An isoleucine on a bare strand edge marks the middle of this site on the Eco57I restriction-modification methylase domain-containing protein from Brachyspira hyodysenteriae. A 72-residue minibinder pairs with its backbone and surrounds its side chain.

Target sequence: MGERISSVIKKGGFDIIIGNPPYVKEYTDRESFENVKKGNLSKYYQGKMDLWYFFVCFGLDILKENGKLGFIAPNNWITNAGASILRNKVLTDSKILKYIDFGDFRVFLEAGIQTMVFILNKEKN

Starting binder: MTEEEKEELLEKMVDILFKMAGLSEKSKKRFLKKMKKYLRETNSIPRVFFHDSKTNKPIFVRTVPDIFEELQ

A model of the two together, with the target as the first chain:
Amino acid sequence: MGERISSVIKKGGFDIIIGNPPYVKEYTDRESFENVKKGNLSKYYQGKMDLWYFFVCFGLDILKENGKLGFIAPNNWITNAGASILRNKVLTDSKILKYIDFGDFRVFLEAGIQTMVFILNKEKN
Amino acid sequence: MTEEEKEELLEKMVDILFKMAGLSEKSKKRFLKKMKKYLRETNSIPRVFFHDSKTNKPIFVRTVPDIFEELQ
Repeated sequence: MGERISSVIKKGGFDIIIGNPPYVKEYTDRESFENVKKGNLSKYYQGKMDLWYFFVCFGLDILKENGKLGFIAPNNWITNAGASILRNKVLTDSKILKYIDFGDFRVFLEAGIQTMVFILNKEKN
Repeated sequence: MTEEEKEELLEKMVDILFKMAGLSEKSKKRFLKKMKKYLRETNSIPRVFFHDSKTNKPIFVRTVPDIFEELQ
């Protein structure tokens, strides 16, 4: 059976985190965010958030030094008021190695969600 | 962005990340096989994969409760 996350963290952390995390704005699912406020990730909560912000913050915590995180995610975290903790976390615990911002790419027509791909290296700054 | 386009990007990111992390082509191919199997068995759901080179067994996370359960 696969190991629990906690066991890998005790052994130094993960090498790679990769994916397309869930995009859930707080105003559409307040109950999920109430659970976050009661748990170990509450330090990353600030309101007006999207759920995937926690995947980045948590991912950086569980990566080993020089581990890599690569996500497909909305690009609005660059300017969103609810993403200031996320931005600070990225700046203090990582460097952005690569990104591709798809901008205003409306040919997909899915609620106008503008996406990017970014790759982070876990490192203290 | 379509689900097919997201899957293609995920595969390209795996190639880049394994090279950047200095992980072998064998481990990358094993990871890709498992990731593709998982994506094929689920229909569209956002997915995050954690890789540990010591075990070579990815952990798949679909929702926030899975993450919070692991922390409690």

That residue is the target's Ile18. The binder lays its first strand alongside it, while its first and third helices cover hydrophobic patches on either side. All structures and outcomes here are computed predictions, and none comes from an experiment. Each step makes substitutions in the current lead, the best binder so far.

## Step 1: Positions 21, 52, 53 and 61

Q: What happens with glycine in place of Ala21, proline in place of Asp52, glutamate in place of Ser53 and alanine in place of Val61?

A: The predicted effect is strongly negative, and the binder can no longer be placed reliably. Originally, Ser53 hydrogen-bonds to target Asp15, which glutamate might repel. Trimming Ala21 and Val61 may also uncover target Ile16 and Phe55.

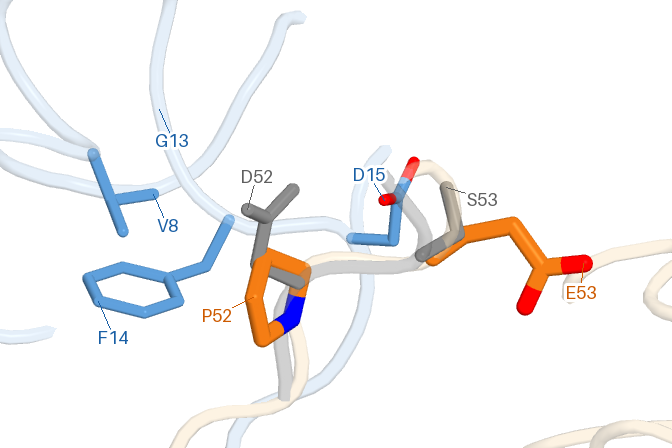
Proline in place of Asp52 and glutamate in place of Ser53 near target Val8, Phe14 and Asp15, with old side chains gray, new ones orange and target residues blue. These views use one predicted model apiece and draw its polar contacts as dashes; the text counts only contacts that most of the models share.

## Step 2: Positions 1, 31, 59 and 67

Q: What about glutamine in place of Met1, tyrosine in place of Phe31, valine in place of Ile59 and serine in place of Ile67?

A: The set is predicted to be very damaging, leaving the binding geometry uncertain. All four original residues touch hydrophobic target side chains, Ile67 meeting target Phe55 and Phe58. Smaller or more polar replacements plausibly suit those surfaces less well.

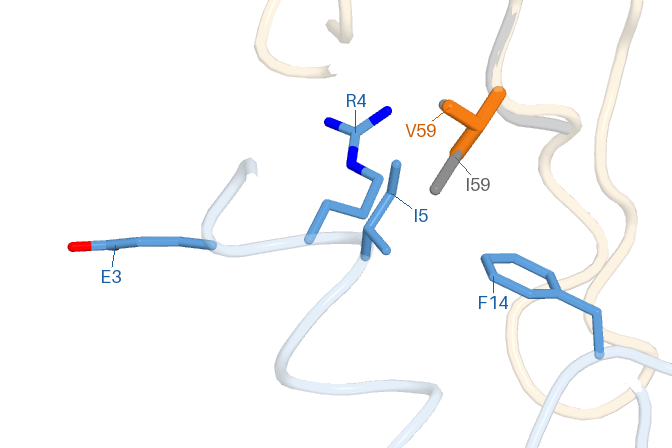
Valine in place of Ile59, beside target Arg4, Ile5 and Phe14.

## Step 3: Position 51

Q: How does tyrosine in place of His51 fare?

A: It is predicted to stabilize the complex and joins the current lead. Both residues make backbone hydrogen bonds with target Asp15 and Ile16 and rest against the latter, so the contacts do not explain the gain. Binder Lys54 also loses a hydrogen bond.

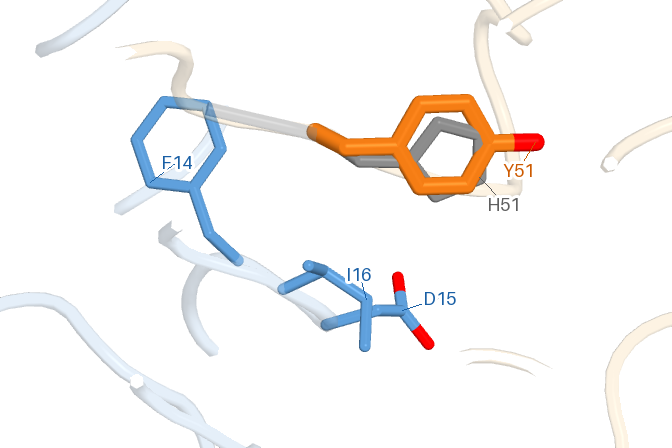
Tyrosine in place of His51, beside target Phe14, Asp15 and Ile16.

## Step 4: Positions 16, 58, 59 and 63

Q: What follows from tyrosine in place of both Ile16 and Pro58, leucine in place of Ile59 and isoleucine in place of Thr63?

A: Together they are predicted to destabilize the complex severely. Binder Tyr16 reaches target Lys98, but positions 58 and 63 lose their faint contacts, Leu59 no longer touches target Met1, and binder Phe50 leaves target Ile5. Disturbed packing near the target's N-terminus may contribute.

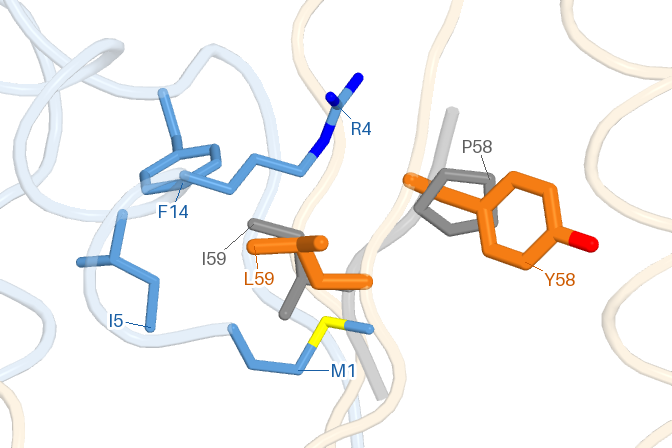
Leucine in place of Ile59 and tyrosine in place of Pro58, with target Arg4, Ile5 and Phe14.

## Step 5: Position 10

Q: What does phenylalanine in place of Leu10 do?

A: Its predicted effect is negative. Leucine lies against target Gly19 and Ile72, whereas the ring trades Ile72 for Ile18. Both side chains are hydrophobic, so shape probably matters here.

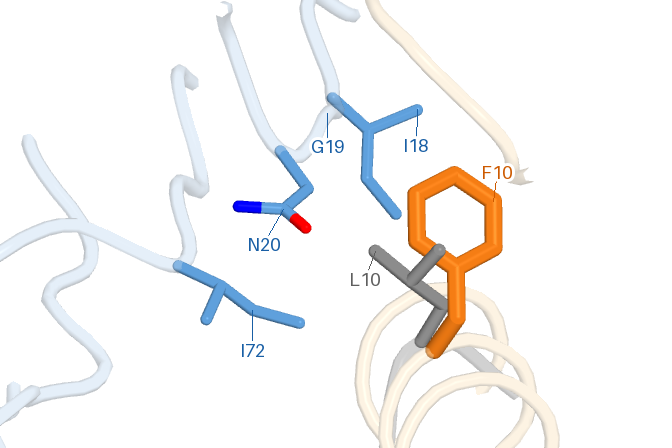
Phenylalanine in place of Leu10, with target Ile18, Gly19 and Ile72.

## Step 6: Positions 17 and 47

Q: How about alanine in place of Leu17 and threonine in place of Arg47?

A: The pair is predicted to be advantageous, and both are carried forward. Alanine gives up target Ile16, Ile18 and Ile119, keeping only Lys68, while position 47 retains its backbone bond to target Asn20. Alanine favors helices and threonine favors strands, so each may suit its local structure, though neither is tested alone.

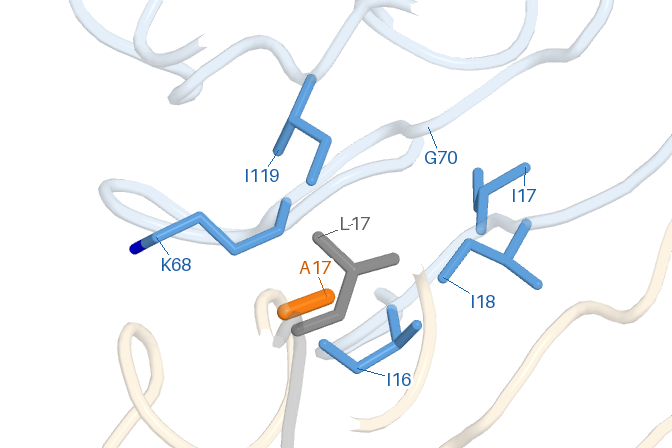
Alanine in place of Leu17, with target Ile16, Ile18, Lys68 and Ile119.

## Step 7: Position 52

Q: What comes of asparagine in place of Asp52?

A: It is predicted to be tolerated, without clear gain, and is not kept. The neutral amide removes a negative charge near target Glu3 and Asp15 and bonds to the backbone of target Gly13. Lost contact with target Phe14 may offset this.

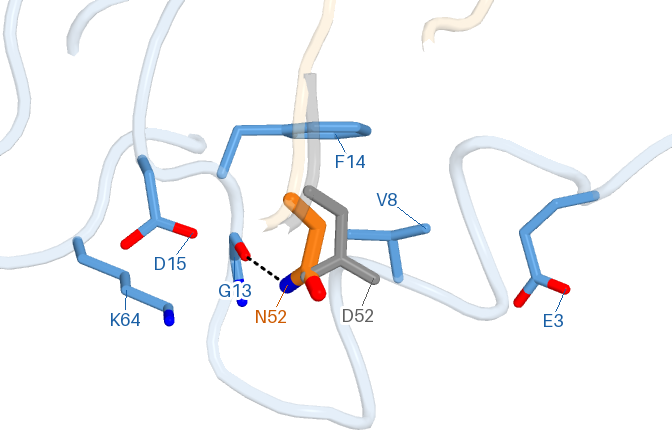
Asparagine in place of Asp52, with target Glu3, Gly13, Phe14 and Asp15.

## Step 8: Positions 10, 14, 49 and 53

Q: What happens with methionine in place of Leu10, alanine in place of Val14, leucine in place of Phe49 and glycine in place of Ser53?

A: A large destabilization is predicted. The side chains at 14 and 49 mostly withdraw from target Ile18, Met10 misses target Ile72, and Gly53 keeps only its backbone bond to target Asp15. Any of these losses could contribute.

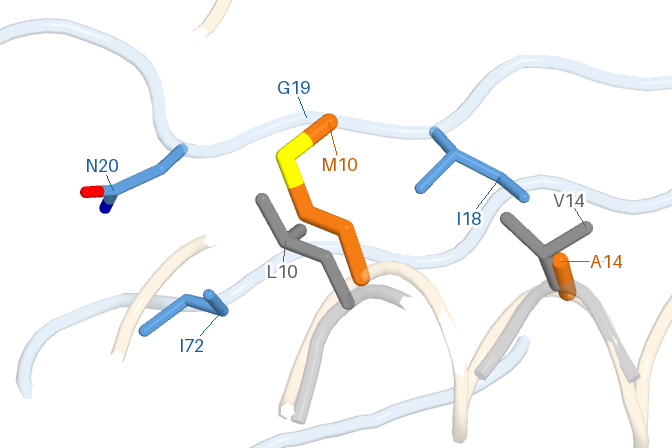
Methionine in place of Leu10 and alanine in place of Val14, with target Ile18, Gly19 and Ile72.

## Step 9: Position 70

Q: How does glutamine in place of Glu70 fare?

A: The predicted effect is neutral, so the current lead stands. Glutamine keeps its hold on target Ile5 and swaps contact with target Arg4 for a backbone hydrogen bond to target Ser6, apparently an even trade.

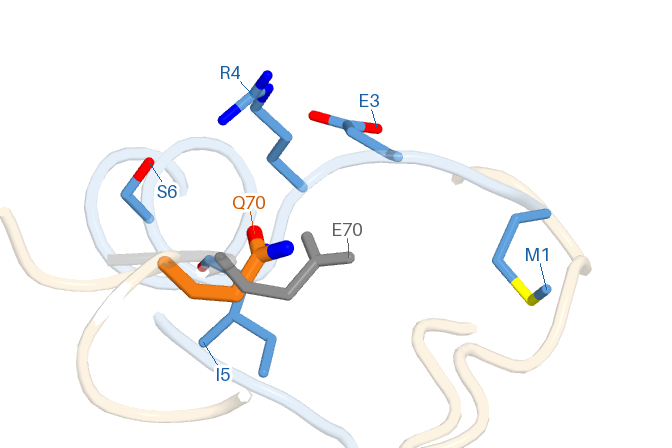
Glutamine in place of Glu70, with target Arg4, Ile5 and Ser6.

## Step 10: Position 9

Q: What about phenylalanine in place of Leu9?

A: The ring is predicted to be tolerated but no better, and leucine stays. It keeps target Phe102 and Val117 while losing target Ile72. Binder Lys6 picks up that contact, which may compensate.

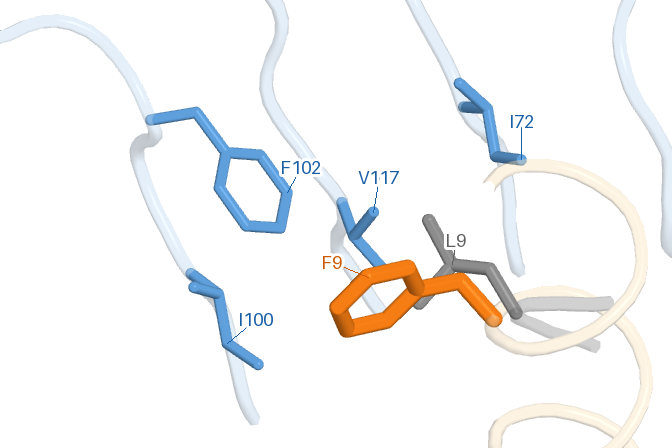
Phenylalanine in place of Leu9, with target Ile72, Phe102 and Val117.

## Step 11: Position 13

Q: What does lysine in place of Met13 do?

A: This substitution is predicted to be damaging. Methionine settles among target Ile18, Gly70, Phe71 and Val117, while lysine reaches only Ile18 and Val117. A charged tip probably fits poorly in such a nonpolar hollow.

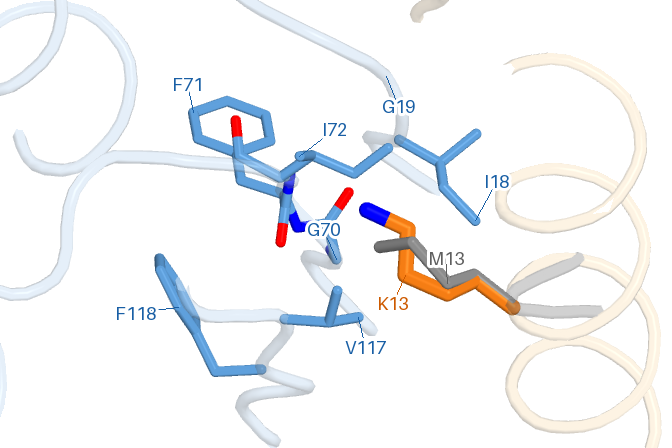
Lysine in place of Met13, with target Ile18, Gly70, Phe71 and Val117.

## Step 12: Position 70

Q: What comes of arginine in place of Glu70?

A: Essentially no change is predicted, and glutamate remains. Arginine loses target Arg4 but still touches target Ile5, pairing its backbone with that residue and target Ser6. With acidic, neutral and basic residues faring alike, charge seems unimportant here.

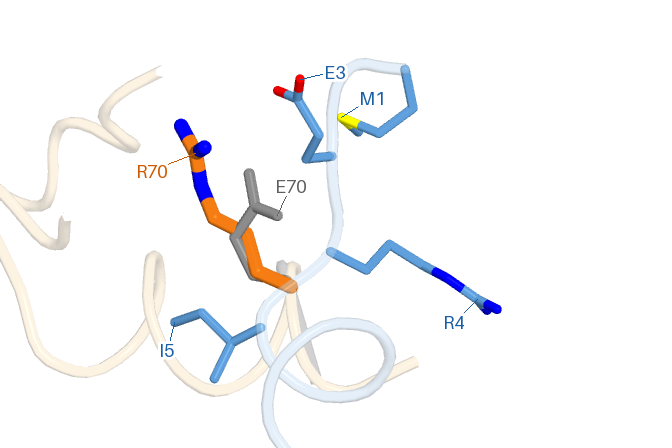
Arginine in place of Glu70, with target Glu3, Arg4 and Ile5.

## Step 13: Positions 14, 17, 49 and 70

Q: How about isoleucine in place of both Val14 and Phe49, tyrosine in place of Ala17 and aspartate in place of Glu70?

A: The predicted effect is sharply negative. Both isoleucines still touch target Ile18, and Asp70 shifts toward target Gly2. Tyr17 reaches target Ile18, Gly70 and Ile119, but binder Leu10 loses target Gly19 and Ile72. Added bulk may be levering the first helix out of position.

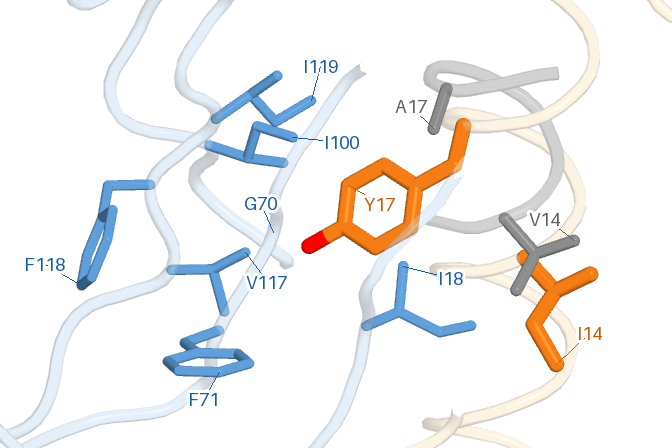
Tyrosine in place of Ala17 and isoleucine in place of Val14, with target Ile18, Gly70 and Ile119.

## Step 14: Positions 18, 48, 63 and 68

Q: What follows from glutamine in place of Phe18, threonine in place of Val48, valine in place of Thr63 and isoleucine in place of Phe68?

A: These are predicted to destabilize the complex greatly, and no dependable arrangement emerges. In the current lead, Phe18 covers target Ile16, and Val48 sits among target Pro21, Phe55 and Phe71. Polar groups at these oily spots are a plausible cause, though an unproven one.

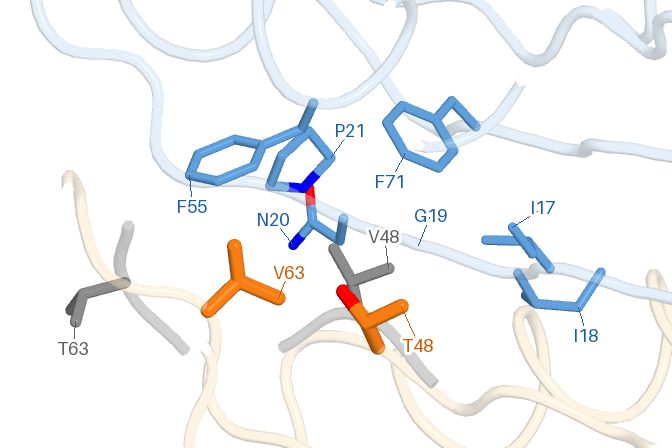
Threonine in place of Val48 and valine in place of Thr63, with target Pro21, Phe55 and Phe71.

## Step 15: Position 50

Q: How does methionine in place of Phe50 fare?

A: It is predicted to be tolerated, but brings no advantage and is set aside. Methionine loses target Ile5 yet keeps Phe14, Ile17 and Ile62, suggesting that a flexible hydrophobic chain can stand in for the ring.

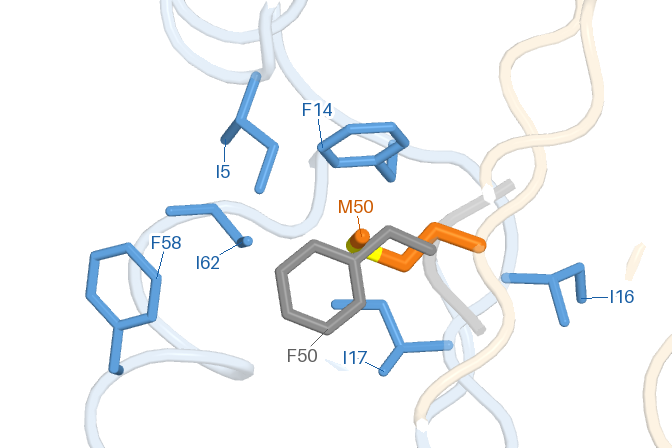
Methionine in place of Phe50, with target Ile5, Phe14, Ile17 and Ile62.

## Step 16: Positions 46, 52, 68 and 70

Q: What happens with asparagine in place of both Pro46 and Asp52, leucine in place of Phe68 and glutamine in place of Glu70?

A: The predicted effect is positive, and all four enter the current lead. Asn46 trades contact with target Pro22 for a hydrogen bond to target Asn20. Leu68 keeps target Asn35 and Leu41 but loses Val36, while binder Val64 gains target Asn35 and Phe54. Asn52 bonds to target Gly13, and Gln70 to target Ile5 and Ser6. Those last two substitutions are each neutral alone, so the gain may come from the other two or from the combination.

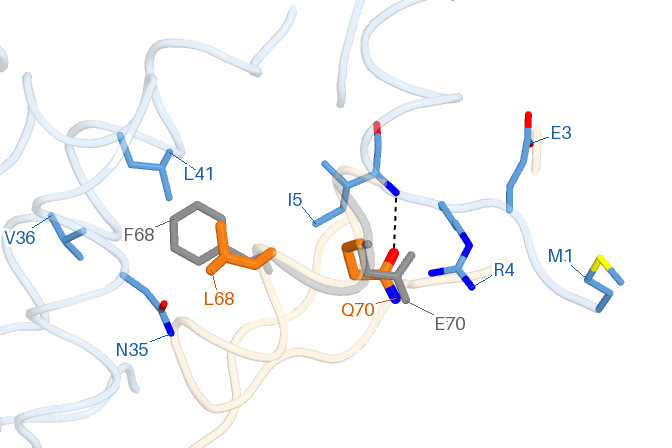
Glutamine in place of Glu70 and leucine in place of Phe68, with target Arg4, Ile5, Asn35 and Leu41.

## What this target wants

The best design comes from step 16 and is predicted to be far better than the start. It carries Ala17, Asn46, Thr47, Tyr51, Asn52, Leu68 and Gln70.

Final binder: MTEEEKEELLEKMVDIAFKMAGLSEKSKKRFLKKMKKYLRETNSINTVFFYNSKTNKPIFVRTVPDILEQLQ

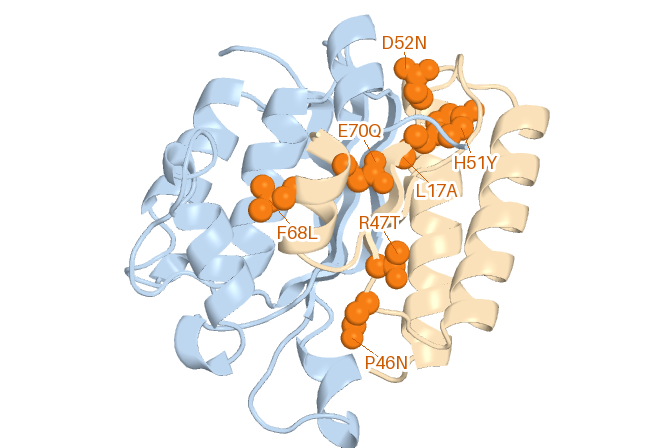
The final complex, with the target pale blue, the binder pale orange and side chains that differ from the start as orange spheres.

The predictions favor a binder strand, residues 47 to 51, paired with the target's backbone from Asp15 to Asn20, with tyrosine preferred over histidine at 51. On one side, they favor binder Leu10 and Met13 against the patch around target Ile18 and Ile72, where the best design also keeps its Val14, Phe18 and Phe49. On the other, hydrophobic binder residues 48, 50, 59, 64 and 67 cover the surface around target Phe14 and Phe55. At the rim, Asn46, Asn52 and Ser53 supply the binder's hydrogen bonds.

There is predicted latitude for phenylalanine at binder position 9, methionine at 50 and either charge at 70. The clearest things to avoid are phenylalanine at 10 and lysine at 13. Grouped substitutions also argue, less directly, against bulk at 17 and against polar or much smaller residues at the central hydrophobic contacts.